# Substitutions in an antibody Fv against ribosomal protein uS15

A lysine near the end of a helix, met by acidic and aromatic antibody side chains, marks the site examined here on small ribosomal subunit protein uS15 of Bacteroides thetaiotaomicron. All structures and changes in binding described below are predicted, not measured.

Target sequence: MYLDAAEKQEIFGKYGKSNSDTGSTEAQIALFSYRISHLTEHMKLNRKDYSTERALTMLVAKRRRLLNYLKDKDITRYRSIVKELGLRK

Starting Fv: VH: QVQLVQSGAEVKKPGSSVKVSCKASGGYVIYLVISWVRQAPGQGLEYLGWIYVYDGETKYNEKFKGRVTITADKSTSTAYMELSSLRSEDTAVYYCARGLKFGNLFLPLRYWGQGTMVTVSS VL: DVVMTQSPLSLPVTLGQPASISCRSSQSVLLSSINSDLYWFQQRPGQSPRRLIYKISNRDSGVPDRFSGSGSGTDFTLKISRVEAEDVGVYYCMQEDGLQVTFGQGTKLEIK

Computed backbone of the complex, before any changes:
């Protein structure tokens, strides 16, 4: 099961200047990271679930694009989110 | 949908230990944080500590000086709080509460269990 | 150690009138990271606590808009614009800084 609506809203509230900042790059990176971790655990037990493997590949690519955007725009914010979420290259 | 179900009420003698369980269900369980909070009769809330079920990391309120031990069973999404060397002032309702942690992102105390009454008397 | 001090500890209020609860921390609440935050909880008689407010002023889902939080630094306030019968209970502020979690003493709200 993925995060509920209240938990998603709290993530946006914690990263943004208000809880209405649904476009926060950091919040989106966090949400993709939760989804990626969940599907990664699923794939360990279900190696031939090709539809989930495809979805996981797409999510990893989407998160990489957001990380690259943030890195190019503001390297300090990029370094902070990588450290805060435990994202290692 | 998210539920926290705690073990039943306990009556204990001074000097003994109590272990309260908290089973989390109906939610995302991989990055589960279970916190423990107690409330003595007529008193306020007092934080005991938390456990990050994913890796077993714990943090404790230092007031309890090693009398509290929080453990977890990842396979059942169940946390346990054990309080040792019980005294009459440990008589309280013990709550568990669910949050999430991912890296340093902390979403605490969103969902609460029903409470477990622990009575310490001779 | 952080100490959270609430005032008043007892708050009798007439139905339909505003209520205001103050919370003061012994150390500044820093908003420079996601691992330092200020919360408000409600505990109705005979029930488990319920989170109302996170990050000083953000209402949780399902919390009526008559509840609002404000403040900065060491001074924080929970306001109820018009008290209703269902608002009876004890209100707690809580601070966490990634290492420690500390509750205030509680404020008992009663209808006069």
């Amino acid at each position: 099961m993925y995060l509920d609506a209240a938990e998603k809203q709290e993530i946006f509230g914690k990263y943004g200047k208000s809880n209405s900042d649904t476009g926060s790059t950091e919040a989106q990176i966090a949400l993709f990271s939760y989804r990626i971790s969940h599907l990664t655990e699923h794939m360990k037990l279900n190696r031939k679930d090709y539809s989930t493997e495809r979805a996981l590949t797409m999510l990893v690519a989407k998160r990489r694009r957001l990380l690259n955007y943030l890195k190019d725009k503001d390297i300090t914010r990029y370094r902070s989110i990588v450290k805060e979420l435990g994202l290692r290259k | 949908q998210v539920q926290l179900v705690q073990s039943g009420a306990e009556v204990k003698k001074p000097g003994s230990s109590v272990k309260v369980s908290c089973k989390a269900s109906g939610g995302y369980v991989i990055y589960l944080v279970i916190s423990w909070v107690r409330q003595a009769p007529g008193q306020g809330l007092e934080y005991l500590g938390w456990i990050y079920v994913y890796d077993g990391e714990t943090k404790y309120n230092e007031k309890f000086k090693g009398r509290v031990t929080i453990t977890a069973d990842k396979s059942t999404s169940t946390a346990y709080m054990e309080l040792s060397s019980l005294r009459s002032e440990d008589t309280a309702v013990y709550y568990c509460a669910r949050g999430l942690k991912f890296g340093n992102l902390f979403l605490p105390l969103r969902y609460w269990g029903q409470g477990t009454m622990v009575t310490v008397s001779s | 150690d952080v100490v959270m001090t609430q005032s008043p500890l007892s708050l009798p209020v007439t139905l339909g009138q505003p209520a205001s609860i103050s919370c003061r921390s012994s150390q500044s609440v820093l908003l420079s990271s996601i691992n330092s935050d200020l919360y408000w909880f409600q505990q109705r008689p005979g029930q488990s606590p319920r989170r109302l407010i996170y990050k000083i002023s953000n209402r949780d889902s399902g919390v009526p808009d008559r509840f609002s939080g404000s403040g900065s630094g060491t001074d924080f306030t929970l306001k109820i614009s018009r008290v209703e019968a269902e608002d009876v209970g004890v209100y707690y502020c809580m601070q966490e800084d990634g290492l420690q979690v500390t509750f205030g003493q509680g404020t008992k709200l009663e209808i006069k």

Residues are numbered sequentially along each chain. The lysine, target Lys14, forms salt bridges with light-chain Asp37 and Glu96 and a hydrogen bond with light-chain Tyr39. Heavy-chain CDR-H3 reaches from this helix to target Tyr34, Glu84 and Leu85, while CDR-H1 lies along target Tyr34, Ser37 and Glu41. Each variant is made from, and compared with, the best design so far, called the reference.

## Heavy-chain Tyr28Ser

With Tyr28Ser, predicted binding holds steady. The CDR-H1 tyrosine rests against target Met1, whereas serine hydrogen-bonds to target Tyr34, and heavy-chain Tyr31 gains contacts with target Ser37 and His38. These gains may offset the loss of the ring. The reference is unchanged.

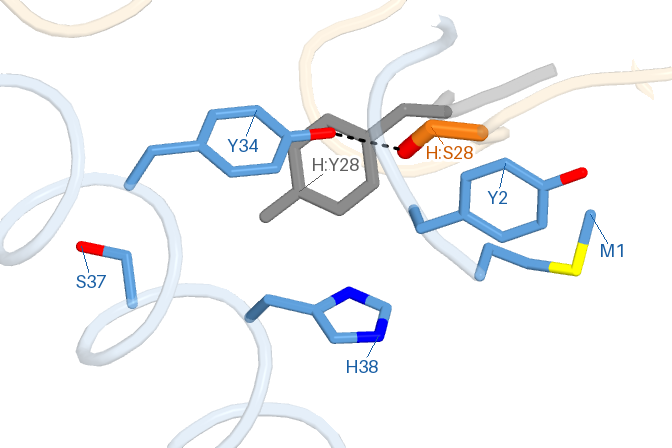
Heavy-chain Tyr28Ser, with the old side chain gray, the new one orange, and target Met1, Tyr2, Tyr34, Ser37 and His38 blue. In every panel, a dashed line is a polar contact in that particular model; the text goes by what most predictions agree on, which may be fewer bonds.

## Heavy-chain Gly26Tyr

Against the reference, Gly26Tyr is predicted to leave binding unchanged. This CDR-H1 glycine only grazes target Met1, and tyrosine finds no lasting partner. Elsewhere, heavy-chain Tyr31 gains contacts while heavy-chain Phe106 loses its backbone hydrogen bond to target Lys14. Glycine stays.

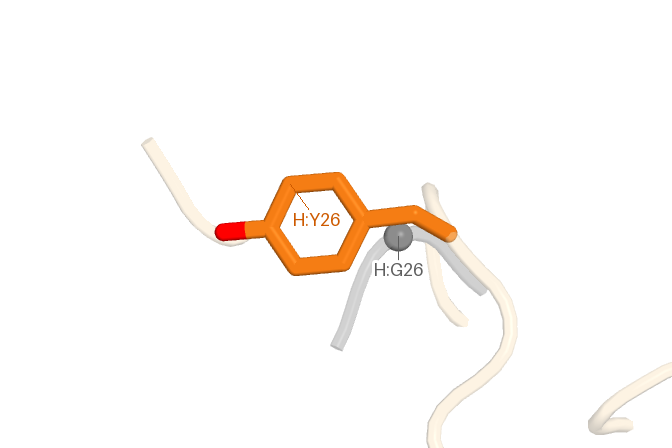
Heavy-chain Gly26Tyr, with no target residue near enough to draw.

## Light-chain Ile34Val

With Ile34Val, the modelled Fv appears to bind less tightly, though the result is uncertain. The CDR-L1 isoleucine lies against target Lys14, Tyr15 and Glu84. Valine is one carbon shorter, but the variant cannot be placed reliably on the target, so its contacts offer no explanation. Isoleucine is retained.

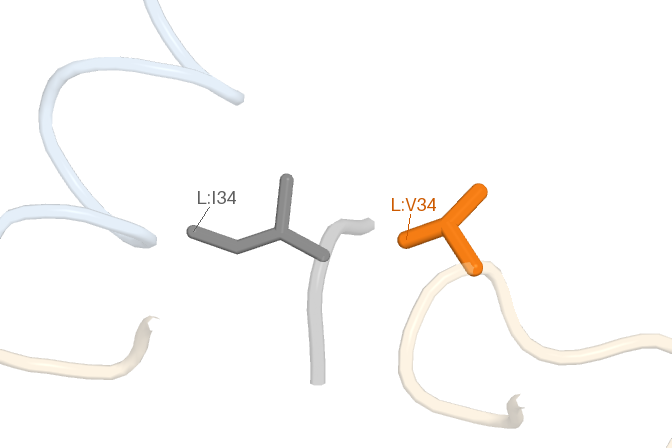
Light-chain Ile34Val, with the old binder laid onto the new pose and no target residue near enough to draw.

## Heavy-chain Asn104Arg

Asn104Arg is likely an improvement in computed binding. At this CDR-H3 position, both residues lean on target Glu84 and share a backbone-to-backbone hydrogen bond with it, so the contacts do not explain the gain. A positive charge near the glutamate is one plausible contribution. The variant becomes the reference.

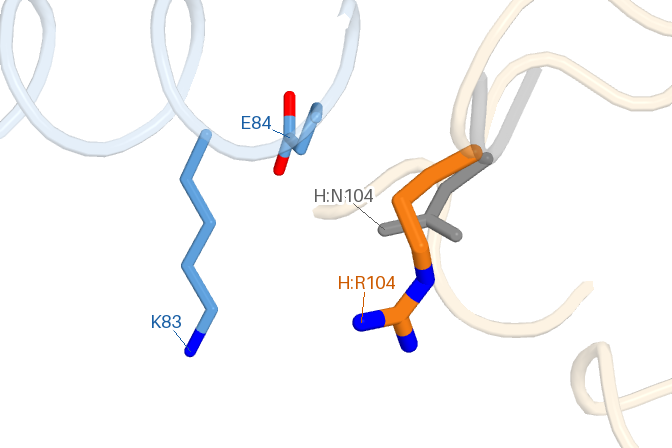
Heavy-chain Asn104Arg beside target Lys83 and Glu84.

## Heavy-chain Tyr31His

Carrying Tyr31His, the Fv is expected to be a stronger binder than the reference. Histidine preserves this CDR-H1 position's packing against target Tyr34 and Ser37 and its hydrogen bond to Ser37. Heavy-chain Tyr28 gains contacts with target Leu3 and the Tyr34 backbone, and heavy-chain Arg110 forms a salt bridge with target Glu10, although heavy-chain Tyr111 loses its bond to target Asp4. The smaller ring may let its neighbours settle more favorably. His31 is carried forward with Arg104.

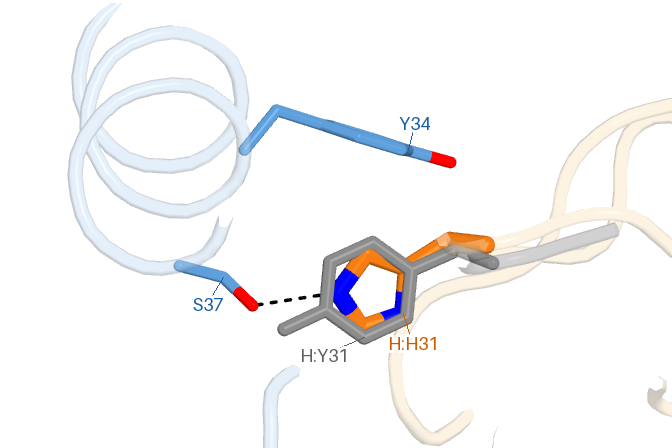
Heavy-chain Tyr31His beside target Tyr34 and Ser37.

## Light-chain Lys55Pro

With Lys55Pro, computed binding stays about level. The CDR-L2 lysine touches target Lys14 and hydrogen-bonds to the backbone of target Lys14 and Gly16. Proline, which has no donor, loses those bonds but packs against target Lys14 and Lys17, perhaps in compensation. The reference keeps lysine.

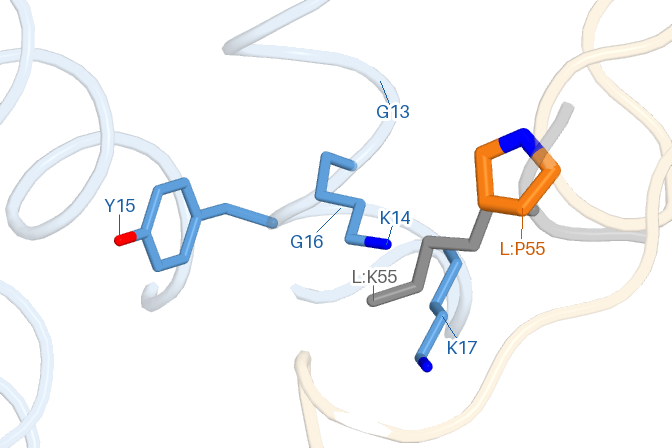
Light-chain Lys55Pro beside the target segment from Gly13 to Lys17.

## Heavy-chain Phe102Leu

Relative to the reference, Phe102Leu is predicted to leave affinity much the same. The CDR-H3 phenylalanine covers target Ser33, Tyr34, Ser37 and Leu85. Leucine keeps Ser33 and Tyr34 and adds a hydrogen bond from its backbone to Tyr34, suggesting that an aliphatic side chain can stand in for the ring. The substitution is not adopted.

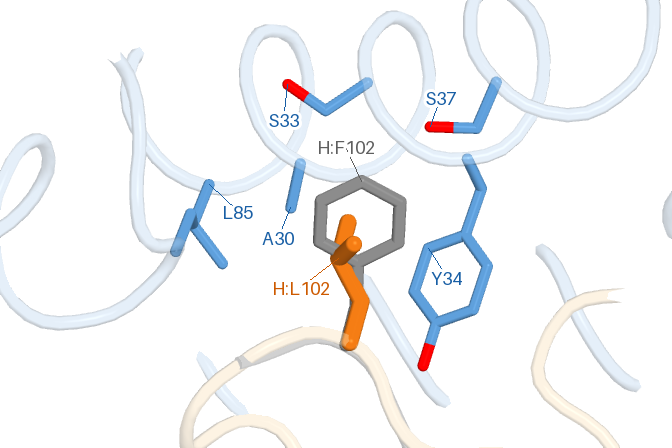
Heavy-chain Phe102Leu among target Ala30, Ser33, Tyr34, Ser37 and Leu85.

## Heavy-chain Tyr28Ser, revisited

With Tyr28Ser made in the present reference, the modelled Fv appears to bind less tightly. Tyr28 now lies against target Tyr2, Leu3 and Tyr34 and hydrogen-bonds to the Tyr34 backbone. Serine reaches only Tyr2, through packing and a bond to its backbone, and the salt bridge from heavy-chain Arg110 to target Glu10 disappears. The once neutral substitution may cost more because the ring now does more. Tyrosine stays.

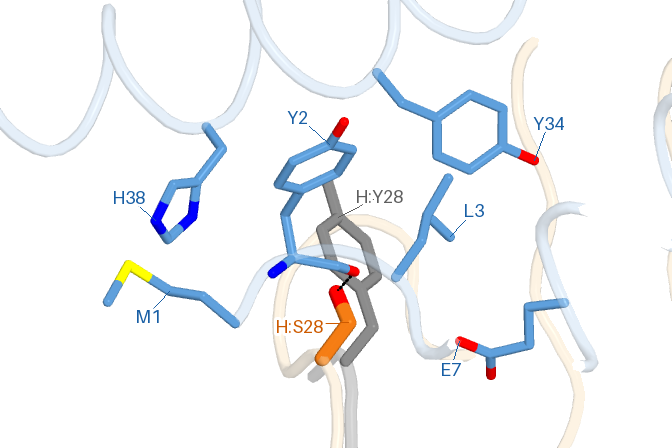
Heavy-chain Tyr28Ser among target Met1, Tyr2, Leu3, Glu7, Tyr34 and His38.

## Heavy-chain Gly103Leu

Gly103Leu is likely a large setback for predicted binding. The CDR-H3 glycine skims target Glu84 and Leu85. Leucine makes firmer contact with Leu85, but heavy-chain Tyr28 loses its contacts with target Tyr2, Leu3 and the Tyr34 backbone. The loop may need glycine's small size or conformational freedom, with added bulk disturbing the fit farther away. Glycine is kept.

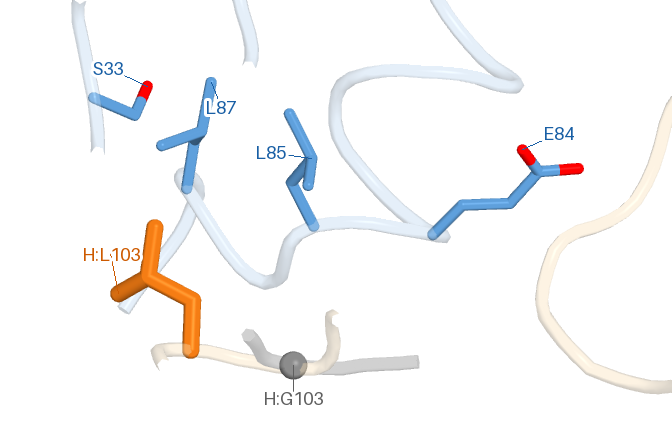
Heavy-chain Gly103Leu beside target Ser33, Glu84, Leu85 and Leu87.

## Light-chain Leu31Asn

Carrying Leu31Asn, the Fv is probably no different from the reference in computed affinity. Neither residue at this CDR-L1 position engages the target consistently, which may be why a polar side chain is tolerated. Elsewhere, contacts are gained with target Leu3, Glu7 and Glu41 and lost with target Lys14 and Tyr15. The reference stands.

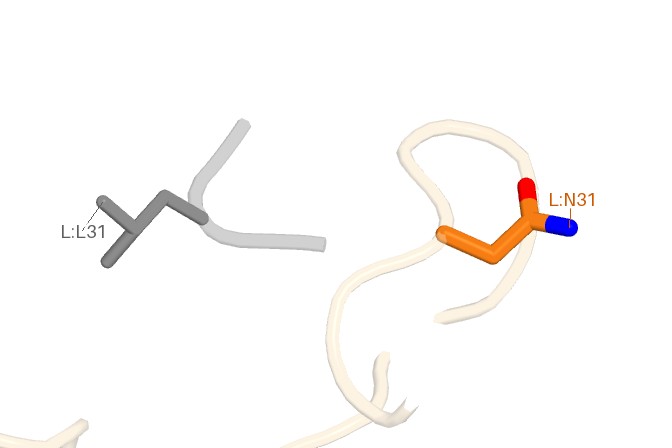
Light-chain Leu31Asn, with the old binder superposed on the new pose and no target residue close enough to show.

## Light-chain Ile34Val, revisited

With Ile34Val in the present reference, predicted binding holds steady. Valine gives up isoleucine's contacts with target Lys14, Tyr15 and Glu84, and light-chain Tyr39 loses its bond to Lys14. New heavy-chain contacts with target Met1, Glu7 and Glu41 may compensate. Shortening this side chain helps in neither background, and isoleucine remains.

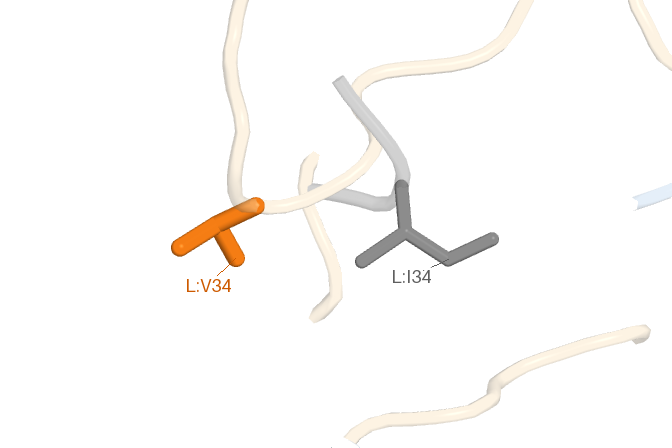
Light-chain Ile34Val, with the old binder overlaid on the new pose and no target residue within drawing distance.

## Heavy-chain Ile30Leu

Against the reference, Ile30Leu is predicted to make the Fv a better binder. The CDR-H1 isoleucine touches target His38 and Glu41, and leucine only Glu41. Heavy-chain Tyr54 gains a hydrogen bond to Glu41, but that bond also appears in variants that do not improve, so it is an incomplete explanation. Moving the side-chain branch away from the backbone may ease the fit against the helix. This variant becomes the reference.

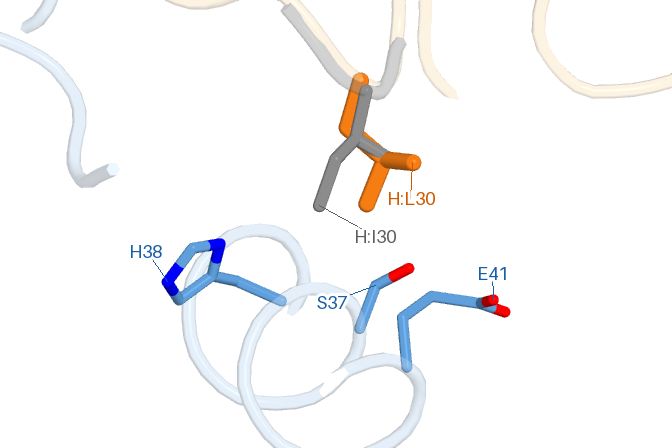
Heavy-chain Ile30Leu beside target Ser37, His38 and Glu41.

## Heavy-chain Leu30Asn

With Leu30Asn, the modelled Fv appears to hold the target less tightly. Leucine rests on target Glu41, whereas asparagine merely brushes target Ser37 and Glu41, and heavy-chain Tyr54 loses its bond to Glu41. Since the two side chains are similar in shape, nonpolar surface seems to matter, perhaps against the glutamate's methylene groups. Leucine is retained.

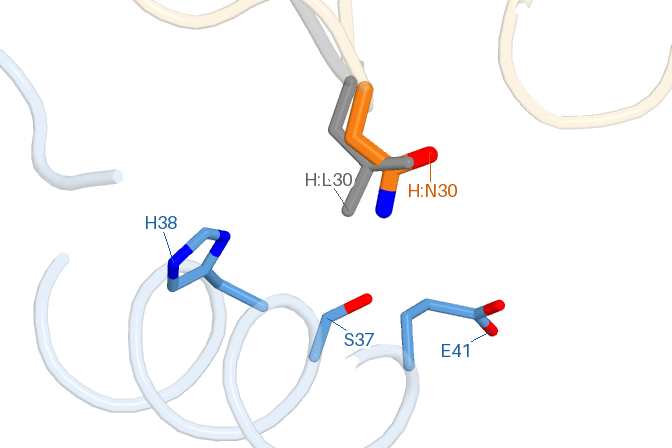
Heavy-chain Leu30Asn beside target Ser37, His38 and Glu41.

## Heavy-chain Lys101Leu

Lys101Leu is likely a major setback for computed binding. The CDR-H3 lysine hydrogen-bonds through its backbone to target Tyr34, while leucine makes no persistent contact. Heavy-chain Arg104 also parts from target Lys83, and light-chain Ile34 from target Lys14. Because leucine has the same backbone groups, the effect is presumably indirect, with lysine supporting the loop's conformation. The substitution is not kept.

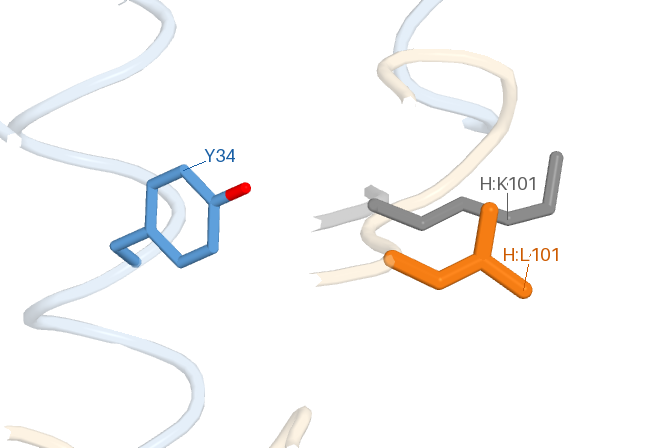
Heavy-chain Lys101Leu beside target Tyr34.

## The resulting design

The best design carries heavy-chain Ile30Leu/Tyr31His/Asn104Arg and is predicted to bind far better than the starting Fv. Its interface is modelled with moderate confidence.

Final Fv: VH: QVQLVQSGAEVKKPGSSVKVSCKASGGYVLHLVISWVRQAPGQGLEYLGWIYVYDGETKYNEKFKGRVTITADKSTSTAYMELSSLRSEDTAVYYCARGLKFGRLFLPLRYWGQGTMVTVSS VL: DVVMTQSPLSLPVTLGQPASISCRSSQSVLLSSINSDLYWFQQRPGQSPRRLIYKISNRDSGVPDRFSGSGSGTDFTLKISRVEAEDVGVYYCMQEDGLQVTFGQGTKLEIK

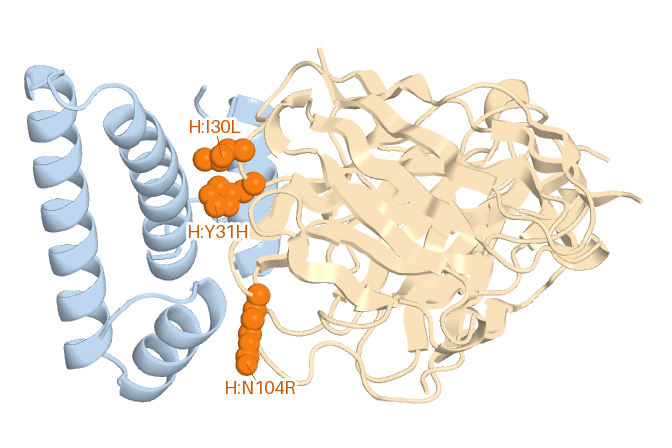
The final complex, with the target pale blue, the binder pale orange, and the side chains that differ from the start as orange spheres.

The predictions favor a binder that meets the target's first helix with complementary charges: light-chain Asp37 and Glu96 at target Lys14, light-chain Arg51 at target Glu10, and heavy-chain Arg98 at target Glu7. Heavy-chain Leu100, Leu105 and Leu107 supply nonpolar packing nearby. None of these positions is varied, so their importance is inferred from structure alone.

Along the helix from target Tyr34 to Glu41, the favored heavy-chain residues are leucine at 30, a compact hydrogen-bonding histidine at 31, and a tyrosine at 28 that also reaches the target's N terminus. In CDR-H3, the predictions favor lysine at 101, either phenylalanine or leucine at 102, glycine at 103, and arginine at 104 beside target Glu84. They give no reason to shorten light-chain Ile34. In the heavy chain they argue against asparagine at 30, serine at 28 once the ring is well engaged, and above all leucine at 101 or 103.